Interviewer: The target is a 3'-5' exonuclease-like protein from Syzygium oleosum, possibly a single domain of it. Which part of its surface does our minibinder cover?

Target: MSSHEISIIDHEIKEYTHNIYTVTFHDYSIQTMVTHSHSIATDWLTSCSSELRDVGSSRNSGLHIIGLDIGWFPNLHDQDNPVALLQIAVGMRCLIFLFQHELGIPQSLIDFLGNCSYVFVGVGIHDNVQKLVNHHGLNVTNVKDLHDWAEGCDRAEGPLS

Starting binder: MSGPRVTRISAEDPDAQEALLALAVMKPRLLARLGEGAPDPEARALLEAVREARRRFSEMSPEERAEVMRELERRFAAWRRR

Folding the sequences together gives this model.
Amino acid sequence: MSSHEISIIDHEIKEYTHNIYTVTFHDYSIQTMVTHSHSIATDWLTSCSSELRDVGSSRNSGLHIIGLDIGWFPNLHDQDNPVALLQIAVGMRCLIFLFQHELGIPQSLIDFLGNCSYVFVGVGIHDNVQKLVNHHGLNVTNVKDLHDWAEGCDRAEGPLS
Amino acid sequence: MSGPRVTRISAEDPDAQEALLALAVMKPRLLARLGEGAPDPEARALLEAVREARRRFSEMSPEERAEVMRELERRFAAWRRR
């Protein structure tokens, strides 16, 4: 028996504030939260922080590696924006946080990105962090740029991340 | 008055929106793996392919998108199983 086809399961959330998708790659799945809601993002981040603390408590380094990206989803917004969303991957879970100008930034996101126990990894991440600061006043404390990944990792900002 | 509705993947262009969501979740997961420091040439190759697919997405036909996404998703699943 083969695993099911690659698919996306929409959990059909009734609220306007978020969507939950199970993004499946054969027998491997990533639970994905898409939200602009401060309370939902806070619950997600708090849950991840608790899981990371439990896993990492036995290690001397104490640092957790977290994938970080910024960008936008074409066709999900009326206008493209250089920093319209933030993507965070923790284990088998992904948060896609949608910035909404009038809602501001949840304190839980500020605390999460500022947590010295995490290292946020990206390509061109220093430029992306500068964009987060400029557009949203949002700092990321510990970063690791994969610029040695290929000589092009240090290239100037493009329209895509 | 609350913020805008978080948009669902719609029937009008569900294949394109599903592909973009899949790319959006693959990339940060690959970044996390590569940040762990141990060599992983397939994770690197996949990250490059995901970035290229995102860059070229609007230029690809629906048939090319489907072919690219099937291959990327197969490779991602195989990589993750390792």

Designer: Mostly a hydrophobic stretch of strands, including the target's Ile8, Tyr21, Val23, Phe25 and Ile30. The binder's first helix lies across it, with the other two helices and a short strand contributing at the edges. All structures here are computer models, and the effects on binding are predicted from them rather than measured.

Interviewer: The first round is R8K. In the binder's strand, Arg8 forms a salt bridge with the target's Asp10. What does lysine do?

Designer: Predicted binding is weaker, so the start remains the current lead. Lys8 keeps the charge but loses the bridge, only grazing the target's Asn19. Its shorter reach may matter in this pose.

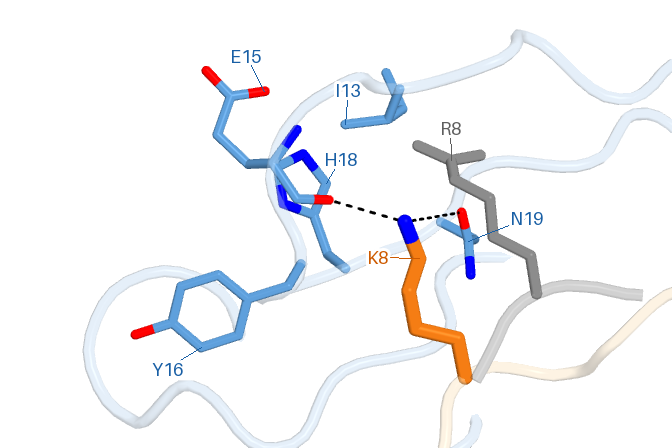
R8K near target Tyr16, His18 and Asn19, with the old binder overlaid on the new pose; old side chains are gray, new ones orange and target residues blue. Throughout, dashed lines are the polar contacts of just the one model drawn; the text goes by what most predictions agree on, which may be fewer bonds.

Interviewer: Next is K27V/L47Q/R80Q. Lys27 in the first helix pairs with target Asp69, Leu47 in the second brushes target Val123, and Arg80 in the third packs against and hydrogen-bonds to target Tyr28.

Designer: That ranks far lower and is dropped. No reliable pose emerges. Losing the salt bridge is a plausible cause, but the substitutions can't be separated.

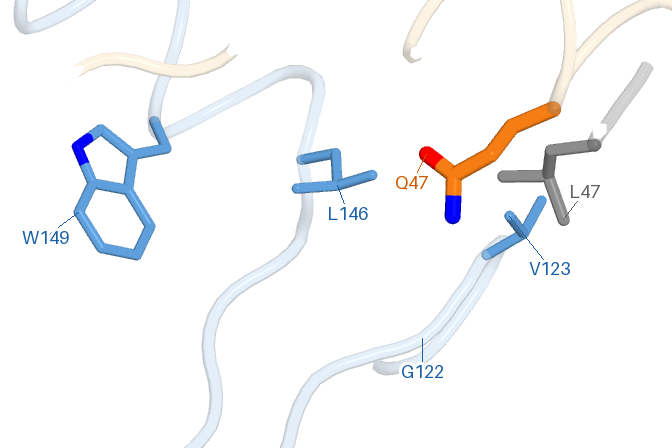
L47Q beside target Gly122, Val123, Leu146 and Trp149.

Interviewer: What about A32I? Ala32, in the first helix, hardly reaches the target's Ile65, Ile66 and Gly67.

Designer: Predicted binding is essentially unchanged, and the current lead stays. Ile32 packs against target Ala89, but contacts elsewhere disappear, including binder Ala22 with target Phe25. The gain and losses may cancel.

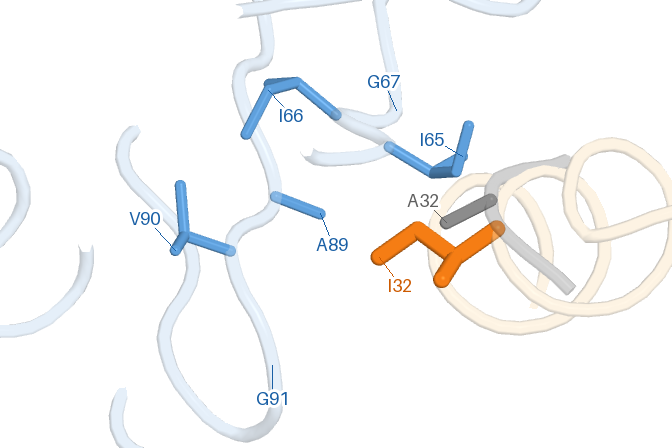
A32I among target Ile65, Ile66, Gly67 and Ala89.

Interviewer: And A77L? Ala77, in the third helix, rests against target Phe25 and His26.

Designer: It is expected to be a much weaker binder and is discarded. There is no dependable pose, but this is a lone substitution, and I infer that leucine is too bulky where the helix sits so close to the target.

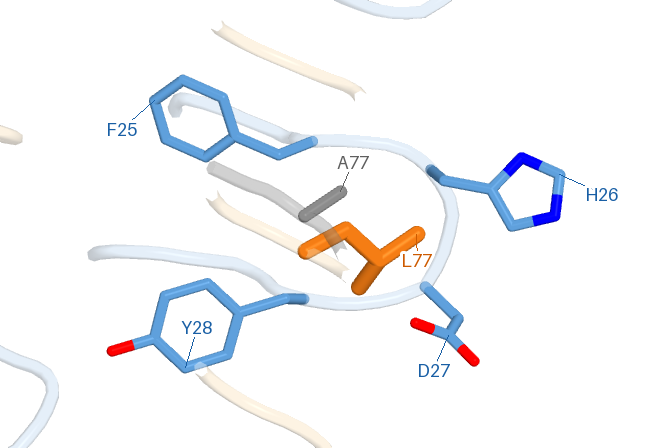
A77L next to target Phe25, His26, Asp27 and Tyr28.

Interviewer: Then V6E/A45Q/L47F. Val6, in the opening loop, makes backbone hydrogen bonds to target Tyr16 and Asn19 and packs against residues including Val34 and Leu98. In the second helix, Ala45 has no lasting contact and Leu47 skims target Val123.

Designer: It ranks far lower, with no trustworthy pose, and is set aside. Putting a charge into valine's partly hydrophobic surroundings could be costly, though the other substitutions may contribute.

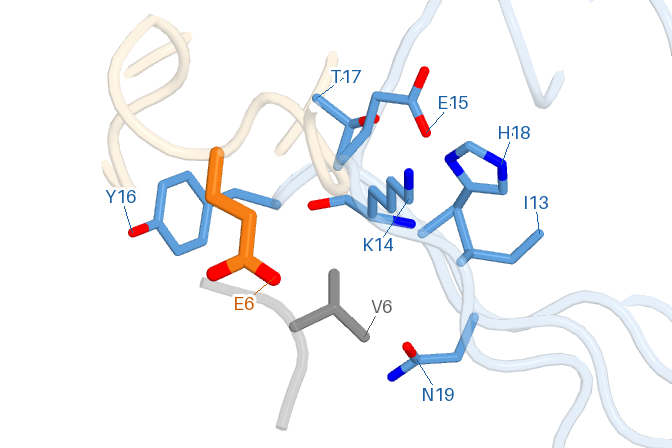
V6E near target Tyr16, Thr17, His18 and Asn19, overlaid on the earlier design's pose.

Interviewer: How does M26A/E36D/L47Y fare? In the first helix, Met26 lies against target Phe25 and Glu36 against target Ile65. Leu47 has its light touch on target Val123.

Designer: Predicted binding is much weaker, so none is kept. The placement is uncertain. Shortening Met26 and Glu36 might strip away packing, or tyrosine might crowd the interface.

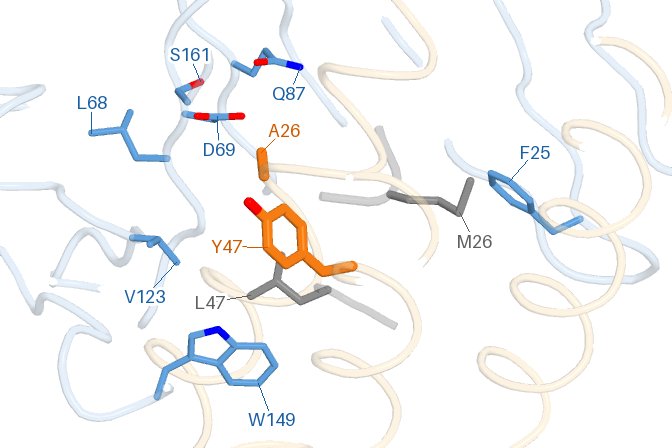
L47Y and M26A with target Phe25, Asp69, Val123 and Trp149, overlaid on the earlier design's pose.

Interviewer: Now E18L/A32Q/F76V. The first helix's Glu18 contacts target Ile8, and Ala32 sits loosely by target Ile65 through Gly67. The third helix's Phe76 packs against target Phe25, Tyr28 and Ile30.

Designer: This is predicted to weaken binding sharply, and the current lead holds. With no credible pose, I can only suggest that valine covers the aromatic patch poorly, or that glutamine is too polar for its site.

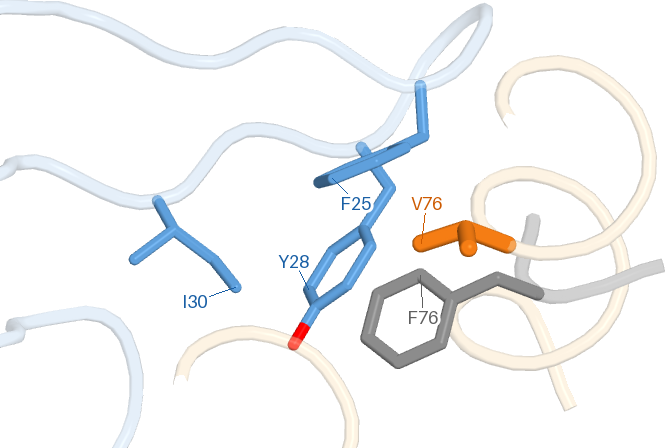
F76V facing target Phe25, Tyr28 and Ile30, overlaid on the earlier design's pose.

Interviewer: What of R8Y/V25I/A32E? Arg8 bridges to target Asp10, and Ala32 has the same loose contacts. Val25, in the first helix, nestles among target Val23, Phe25, Ile30, Thr32 and Cys94.

Designer: It ranks far lower, finds no convincing pose and is dropped. Isoleucine may overfill a snug site, but the variant also removes a salt bridge and puts a charge near hydrophobic residues.

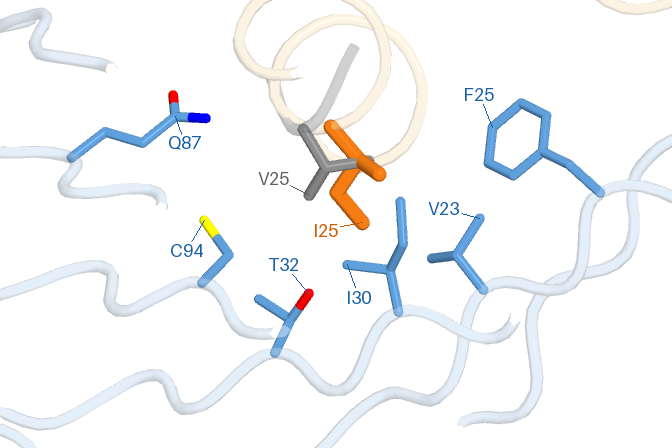
V25I surrounded by target Val23, Phe25, Ile30, Thr32 and Cys94.

Interviewer: Next, R5I/R8K/A32I. Arg5, in the opening loop, leans on target Tyr16, Arg8 pairs with target Asp10, and Ala32 grazes target Ile65 through Gly67.

Designer: This is expected to be a stronger binder, and it becomes the current lead. The pose shifts: Ile5 meets target His36 and Gln100, Lys8 now bridges to target Asp10, and Ile32 packs against target Gly67 and Ala89. Neither R8K nor A32I helps alone, so the benefit may come from R5I or from the combination.

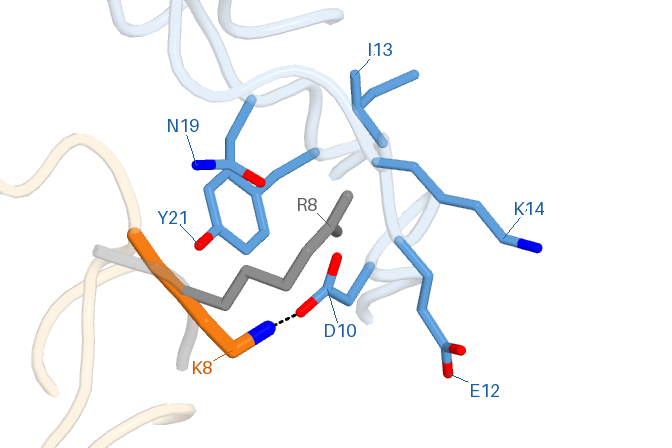
R8K near target Asp10, Glu12, Asn19 and Tyr21.

Interviewer: And R29Q? In the current lead's first helix, Arg29 packs against target Ile30 and hydrogen-bonds to the backbone of target Gly91.

Designer: It is predicted to strengthen binding and is carried forward. Gln29 keeps both interactions and adds packing and a hydrogen bond with target Tyr28. A shorter, neutral amide seems to fit here better, although a few contacts elsewhere are lost.

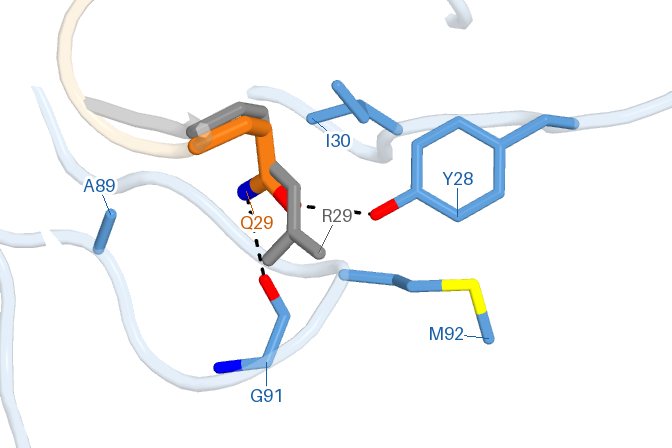
R29Q among target Tyr28, Ile30, Gly91 and Met92.

Interviewer: Then M1A/M26Y/G37A. Met1, at the tip, has no persistent contact, Met26 touches target Phe25, and Gly37, in the loop after the first helix, brushes target Lys144.

Designer: Predicted binding is far weaker, and the current lead stands. No reliable pose forms. Tyrosine may fit less readily than flexible methionine, or the loop may need glycine's backbone freedom.

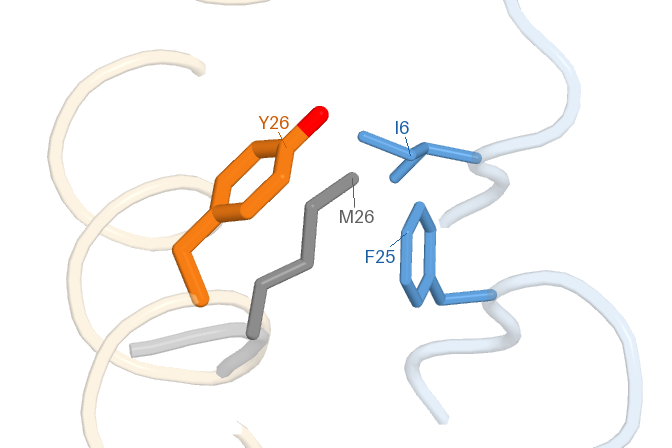
M26Y beside target Ile6 and Phe25.

Interviewer: What happens with M1Y/R51F/F76L? Met1 is free of the target, Arg51 in the second helix packs against target Val123, and Phe76 against target Phe25.

Designer: It ranks much lower and is discarded. In a shifted pose, Tyr1 skims target Gln100 and Glu102, Phe51 hardly reaches target Asp69 and Val123, and Leu76 packs against target Phe25 and His26. Binder Ala24 loses its backbone hydrogen bond to target Gln87. That may contribute, but the contacts don't fully explain so large a drop.

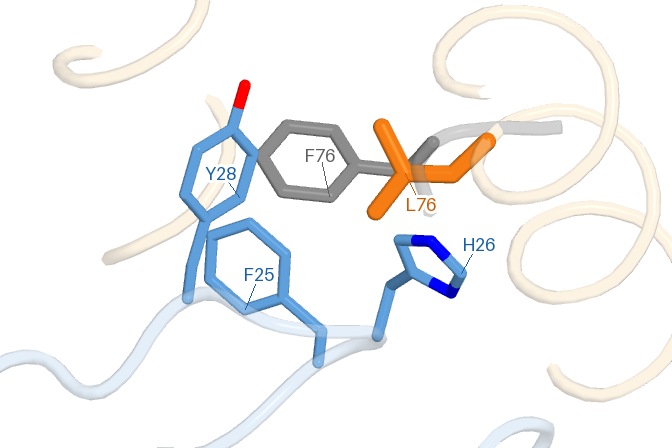
F76L against target Phe25, His26 and Tyr28.

Interviewer: Now M26L/Q29R/R81I. Met26 rests on target Phe25, and Gln29 hydrogen-bonds to target Tyr28 and Gly91. Arg81, near the binder's end, hydrogen-bonds to target His26 and pairs with Asp27.

Designer: It is expected to be a weaker binder, so we keep the current lead. Leu26 still meets target Phe25, but Arg29 packs without those hydrogen bonds and Ile81 makes no sustained contact. The lost polar interactions probably matter, even though binder Arg80 takes over the bridge to target Asp27.

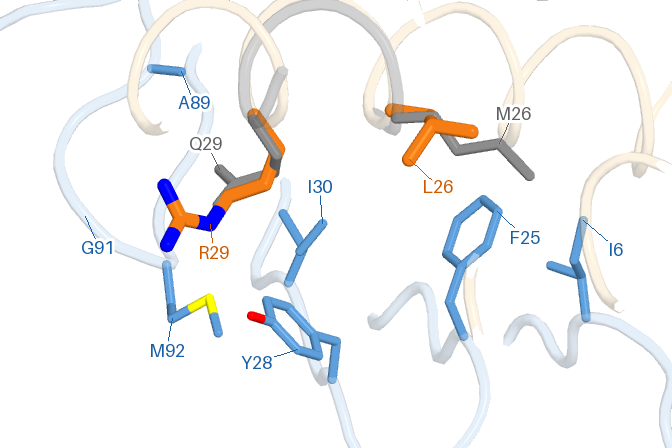
Q29R and M26L near target Phe25, Tyr28, Ile30 and Gly91.

Interviewer: What about K8D? In the current lead, Lys8 only grazes target Asn19 and Tyr21.

Designer: It ranks about the same and isn't adopted. The pose shifts, and Asp8 has no regular partner. With the bridge to target Asp10 already gone, charge here seems to matter little.

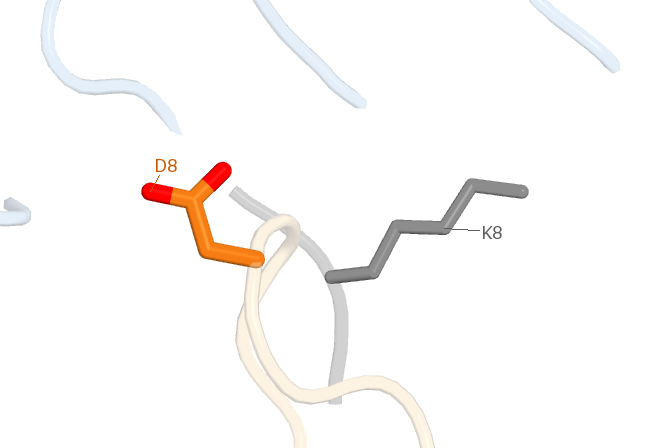
K8D with the old binder overlaid on the new pose, and no target residue near enough to draw.

Interviewer: And I5R/P14I/E73A? Ile5 and Pro14, both in loops, now have no stable contacts. Glu73, in the third helix, packs against target Ile6.

Designer: Predicted binding is stronger, and this becomes the current lead. The pose moves again. Arg5 touches target Glu12, Ile14 stays clear, and Ala73 packs against target Glu5, Ile6 and Phe25. Binder Met69 also reaches target Ile6. A small side chain may let the helix settle closer, though E73A isn't tested alone.

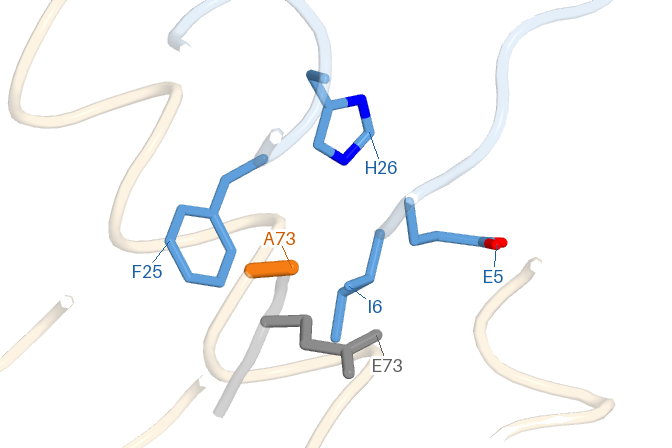
E73A beside target Glu5, Ile6, Phe25 and His26.

Interviewer: Which design is best overall?

Designer: That last one, which ranks far higher than the start and has a confidently modelled interface. It carries R8K/P14I/R29Q/A32I/E73A, with position 5 back to arginine.

Final binder: MSGPRVTKISAEDIDAQEALLALAVMKPQLLIRLGEGAPDPEARALLEAVREARRRFSEMSPEERAEVMRELARRFAAWRRR

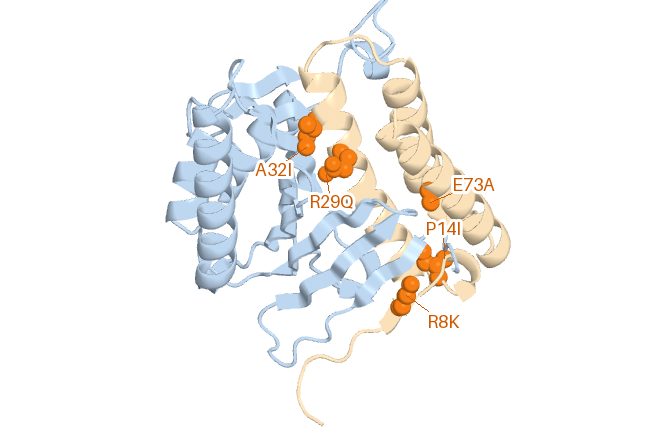
The final complex, with the target pale blue, the binder pale orange and side chains that differ from the start as orange spheres.

Interviewer: So what does this target want from a binder?

Designer: The predictions favor a first helix with hydrophobic Leu21, Val25 and Met26 covering the target's strands around Val23 and Phe25, and they accommodate Ile32 near target Ala89. On the third helix, they favor Phe76 flanked by small residues at 73 and 77. Polar contacts border this core: binder Lys27 with target Asp69, Gln29 with the target's Gly91 backbone, and Arg81 with target Asp27. The binder's strand, by contrast, ends up contributing little.

The clearest things to avoid are bulk at 77 and a return to arginine at 29. Shrinking Phe76, enlarging Val25, or replacing Lys27, Met26 or Leu47 also accompanies weaker predicted binding, but those warnings are less certain because each comes with other substitutions.